Engineer: The target is an S-adenosyl-L-methionine hydroxide adenosyltransferase C-terminal domain-containing protein from Planctomycetota: MAHRIEGKVVSISDEGNLVTDIPNEQLMNAPAGEAVTVRCDEHVTHGIFGPDHSEPDFTLIALRGAAGTLELCIVGDSAKIMLGVRVGEKVTVDW

The starting nanobody is: QVQLVESGGGMVQPGGSLRLSCAASGFTFSDGKMSWVRRAPGKGPEWVSDISSDGSRTYYADSVKGRFTISRDNAKNTLYLQMNSLKPEDTALYYCVKLYPSGRRDLVSWGQGTQVTVSS

The predicted pose of the binder on its target:
Amino acid sequence: MAHRIEGKVVSISDEGNLVTDIPNEQLMNAPAGEAVTVRCDEHVTHGIFGPDHSEPDFTLIALRGAAGTLELCIVGDSAKIMLGVRVGEKVTVDW
Amino acid sequence: QVQLVESGGGMVQPGGSLRLSCAASGFTFSDGKMSWVRRAPGKGPEWVSDISSDGSRTYYADSVKGRFTISRDNAKNTLYLQMNSLKPEDTALYYCVKLYPSGRRDLVSWGQGTQVTVSS
């Protein structure tokens, strides 16, 4: 059975991450690895990571945010600046 | 390989104009939005403008609205920034920015930048 979660960007963190309204609890059953697809605007990333990830600099990733919701991040940079995404932009998670 | 090459910068007096270009290769140019970002001396990066994949939606930082126009020519794989009424505070290294798929992740890519200097 396919799964789809919809939400939106609601704020920008101090690090420049896109903070969504998708609670981490809704992601509990998402598979590990690349089977999960996260989309925002025209941007796509695969997988959802924790804060202790080792992903390379300048990579777009989805994070289980410390504030309890999904975030989008450019490792080592500001996602807001590099992606040009605004508050209110739709976010989807599919697996 | 993905390549982004900015050009068109230079020295110009306040009130002048420049047109920046970003030539792209190594990926399907029309598949995503593109952006201009600038870095002034001693400052962090500042977002300038975006354009959607088909060119139908454009967005600008407040500091450049009414003076700068972003455009793209998907047939020529080229992004443009027309800069009018330039001010000293527009002095910066200007980059075009694109995310493109690479294996499991989209990577952020930018070129080496083109320098814009606005001074008398």

How does it sit?

Analyst: Numbering each chain sequentially, the binder's CDR1 and CDR2 loops meet target Asp41, Glu42 and Arg86. CDR3 pairs backbones with target Phe58 and Leu60 and forms salt bridges with Glu34 and Glu55. Framework residues cover the target's helical Ile81 and Met82. All structures and outcomes here are model predictions, untested by experiment.

Engineer: What does G32D do in the first round?

Analyst: Binder Gly32, in CDR1, only grazes target Glu42. The swap is predicted to impair binding greatly. No reliable pose emerges, but aspartate may crowd the loop and repel that glutamate.

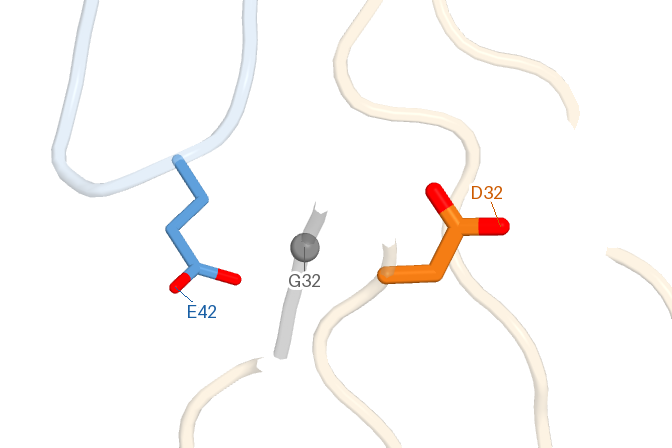
G32D beside target Glu42, with the old residue gray, the new one orange and target residues blue. The close-ups each come from a single predicted structure, whose polar contacts are dashed; a bond that most other predictions lack is treated as absent in the text.

Engineer: And G32T, beside the same glutamate?

Analyst: It is a poorer predicted binder, with an uncertain pose. Even a neutral replacement costs something, suggesting that glycine's size or flexibility matters.

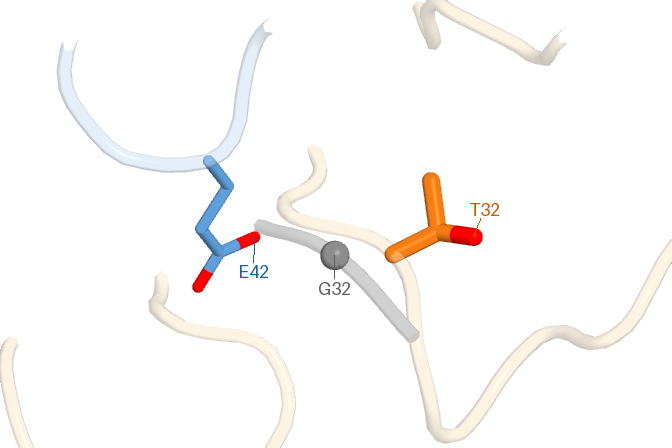
G32T beside target Glu42.

Engineer: What about R105K in CDR3?

Analyst: Binder Arg105 forms salt bridges with target Glu34 and Glu55 and rests against Phe49 and Thr59. Predicted affinity is essentially unchanged, so arginine stays. Lysine keeps those contacts, probably because it keeps the charge, and hydrogen-bonds to the backbone of target His46. Binder Arg57 also gains a salt bridge to target Asp41.

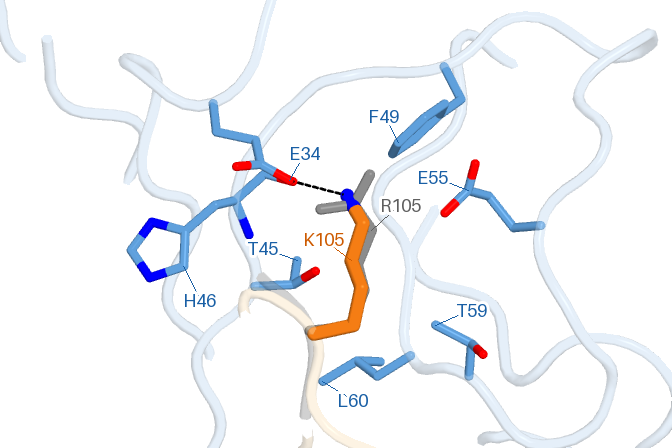
R105K among target Glu34, His46, Phe49, Glu55 and Thr59.

Engineer: And L99E?

Analyst: Binder Leu99, in CDR3, nestles against target His43, Leu60 and Leu83. The swap is computed to be unfavorable. There is no dependable pose, though burying a charge in this largely nonpolar patch is probably costly.

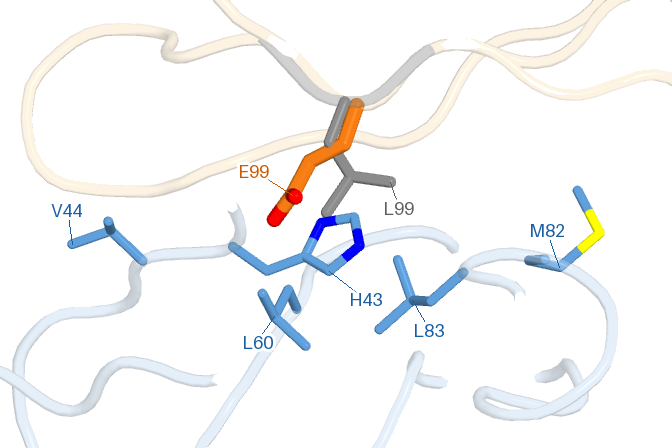
L99E near target His43, Leu60 and Leu83.

Engineer: How does R104Y fare?

Analyst: Binder Arg104, in CDR3, lies against target Glu34 and forms a salt bridge with it. Predicted binding is about the same, and arginine stays. Tyrosine keeps the packing alone, suggesting the bridge adds little.

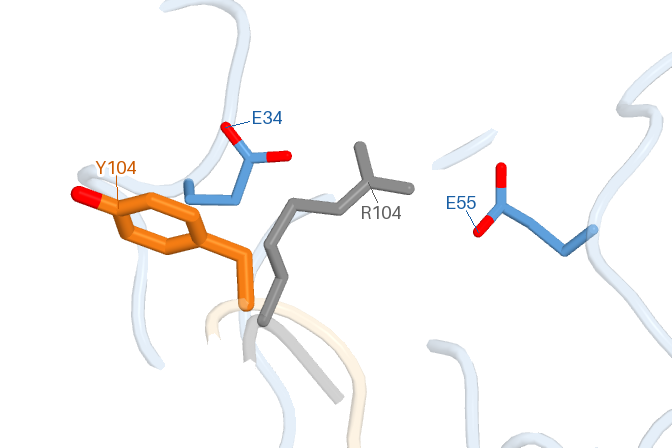
R104Y near target Glu34 and Glu55.

Engineer: What about K33N in CDR1?

Analyst: Binder Lys33 forms a salt bridge with target Asp41, touches His43 and hydrogen-bonds to the Leu83 and Gly84 backbone, close to the like-charged Arg86. Its own backbone bonds to target Glu42. Predicted affinity is far lower. The pose is unresolved, but short, neutral asparagine presumably cannot sustain that network.

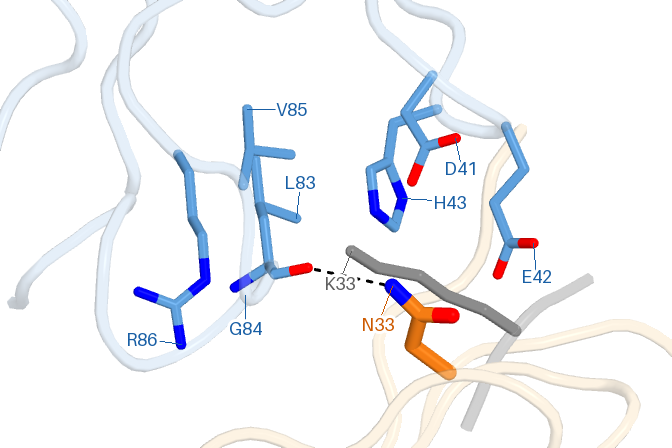
K33N among target Asp41, His43, Leu83, Gly84 and Arg86.

Engineer: And R104G, removing the side chain that meets target Glu34?

Analyst: It is computed to be neutral and is not kept. Glycine hardly reaches the glutamate, again suggesting that this contact is dispensable.

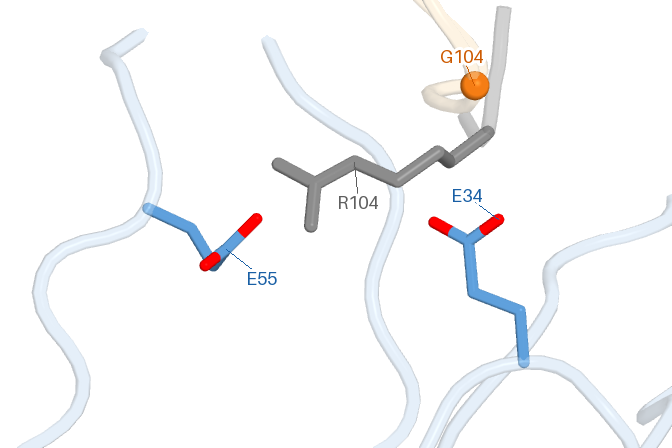
R104G near target Glu34 and Glu55.

Engineer: What does K33W do to the lysine's network around target Asp41?

Analyst: The swap is predicted to impair binding, and no trustworthy pose shows the new contacts. Bulk apparently cannot replace lysine's charged tip.

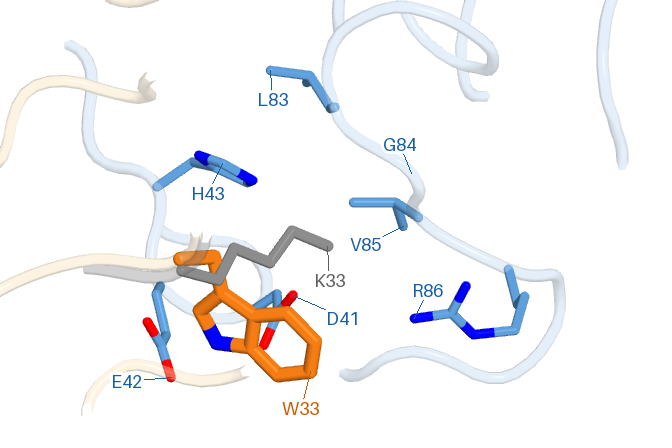
K33W laid onto the earlier design's pose, near target Asp41, His43 and Arg86.

Engineer: And R105D, where arginine bridges target Glu34 and Glu55?

Analyst: Predicted affinity is lower. The placement is uncertain, but both glutamates would likely repel aspartate. The starting design remains the running best.

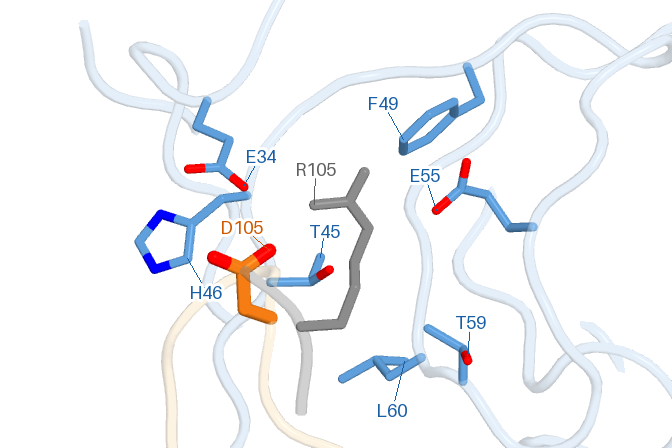
R105D laid onto the earlier design's pose, near target Glu34 and Glu55.

Engineer: What about S52H in CDR2?

Analyst: Binder Ser52 just brushes target Glu42. The variant is a better predicted binder and becomes the running best. Histidine hydrogen-bonds to target Asp41 and lies against Glu42, apparently spanning a gap that serine leaves open.

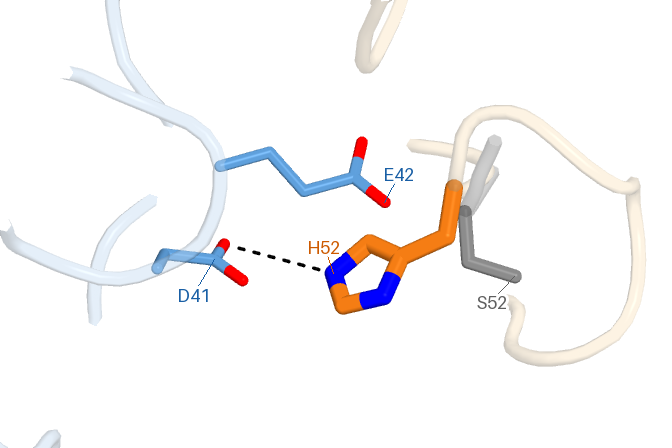
S52H beside target Asp41 and Glu42.

Engineer: On that background, how does Y59F fare?

Analyst: Binder Tyr59, in CDR2, leans on target Arg86. Predicted affinity holds level, so tyrosine stays. Phenylalanine makes the same contact, suggesting the hydroxyl is unnecessary.

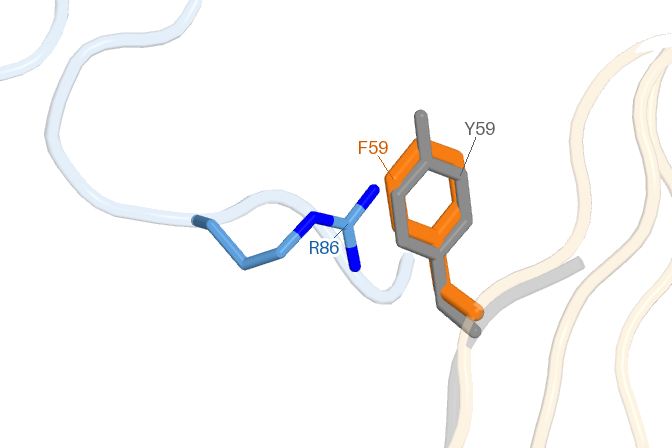
Y59F beside target Arg86.

Engineer: And D106S in CDR3?

Analyst: Binder Asp106 shares a backbone-to-backbone hydrogen bond with target Leu60. The swap is computed to be favorable and is carried forward. Serine keeps that bond and adds one to the backbone of target Val44. The extra bond may help, as may shedding negative charge against an acidic surface.

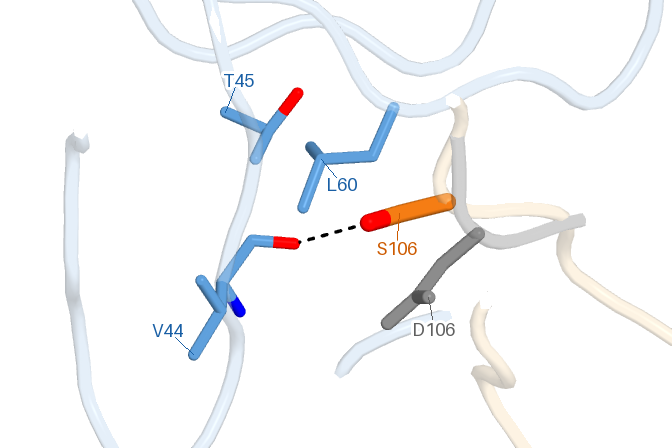
D106S near target Val44, Thr45 and Leu60.

Engineer: What does R105S do?

Analyst: In the running best, binder Arg105 pairs with target Glu55 and touches Pro56 and Thr59. The variant is a much poorer predicted binder. Serine scarcely reaches target Thr59, and binder Val108 loses its packing against target Phe58. Taken with the lysine and aspartate rounds, this suggests the position needs a long, positive side chain.

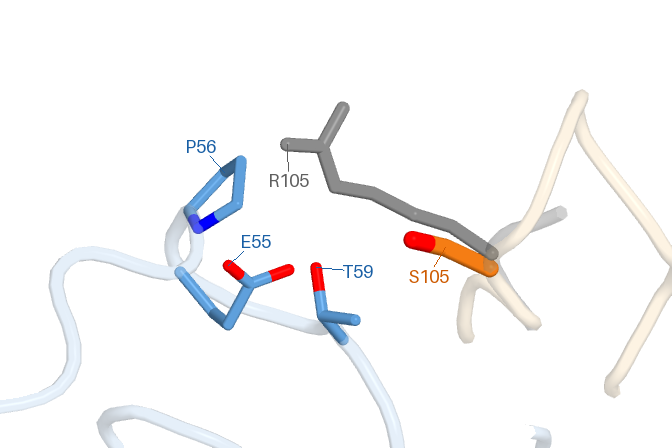
R105S near target Glu55, Pro56 and Thr59.

Engineer: And S35I in CDR1?

Analyst: Binder Ser35 makes only glancing contact with target Met82 and Leu83. The swap is predicted to improve binding and is kept. Isoleucine packs against target Leu83, and binder Leu99 regains its contact there. Binder Trp47 and Trp110 lose contact with target Gly84 and Met82, respectively, but better burial of Leu83 plausibly outweighs that.

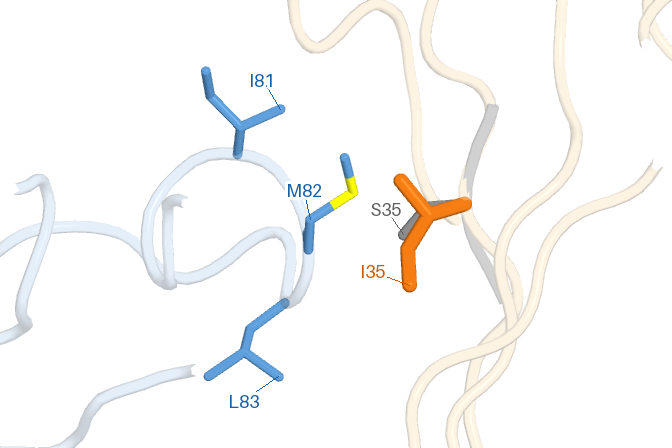
S35I beside target Ile81, Met82 and Leu83.

Engineer: What about L107I?

Analyst: Binder Leu107, in CDR3, rests on target Thr59. Predicted affinity is higher, making this the running best. Isoleucine touches the same residue, so the contacts do not explain the gain.

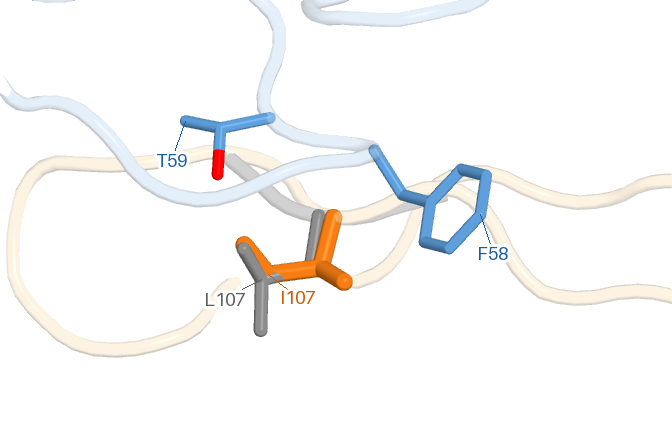
L107I near target Phe58 and Thr59.

Engineer: And I107Y, replacing that isoleucine against target Thr59?

Analyst: It is a comparable predicted binder, so isoleucine stays. Tyrosine still meets the threonine. Binder Arg105 gains contact with target Pro56 but loses its bridge to Glu34, while binder Arg104 and Ser106 lose packing against target His46 and Leu60, respectively. The loop seems to accommodate the ring by rearranging.

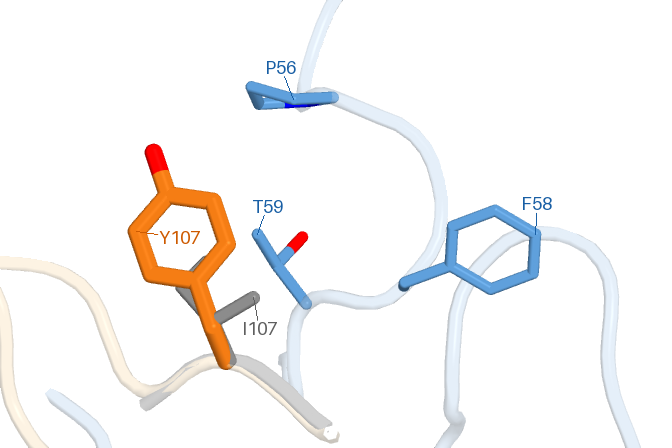
I107Y near target Pro56, Phe58 and Thr59.

Engineer: How does S53K fare?

Analyst: Binder Ser53, in CDR2, hydrogen-bonds to target Glu42 through both backbone and side chain. The swap is computed to be neutral, and serine stays. Lysine keeps the backbone bond and trades the other for packing, with no salt bridge, perhaps an even exchange.

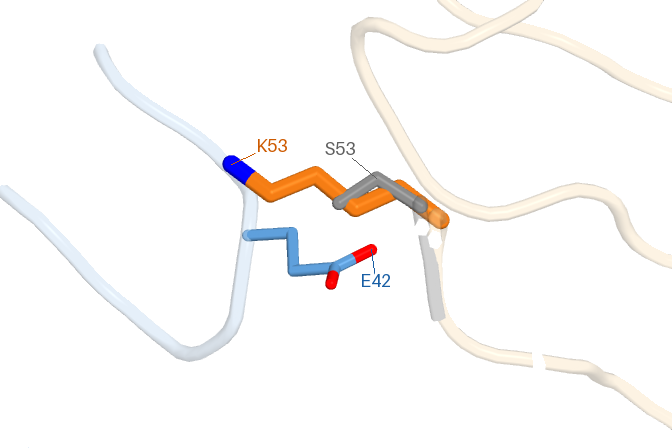
S53K beside target Glu42.

Engineer: Which design is best overall?

Analyst: S35I+S52H+D106S+L107I is a far better predicted binder than the start, with a confidently modelled interface. Its sequence is: QVQLVESGGGMVQPGGSLRLSCAASGFTFSDGKMIWVRRAPGKGPEWVSDIHSDGSRTYYADSVKGRFTISRDNAKNTLYLQMNSLKPEDTALYYCVKLYPSGRRSIVSWGQGTQVTVSS

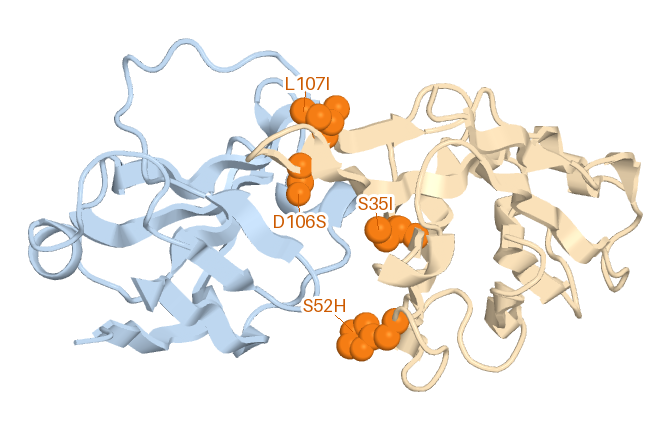
The final complex, with the target pale blue, the binder pale orange and side chains that differ from the start as orange spheres.

Engineer: What does this target want from a binder?

Analyst: The predictions favor long, positive side chains at two binder positions: lysine at 33, facing target Asp41, and arginine or lysine at 105, facing target Glu34 and Glu55. Positive charge is not rewarded everywhere, since removing it at binder position 104 or adding it at 53 changes little.

They also favor nonpolar binder Ile35 and Leu99 around target Leu83, binder His52 reaching target Asp41, and binder Ser106 bonding to the backbone of target Val44. At binder position 107, isoleucine is preferred to leucine, and tyrosine does about as well as isoleucine. CDR3's backbone pairing and the framework's cover over target Ile81 persist, though no swap isolates their worth.

On the binder, the predictions argue against replacing Gly32 with aspartate or threonine, putting an acid at 99, or giving up the positive charge at 33 or 105.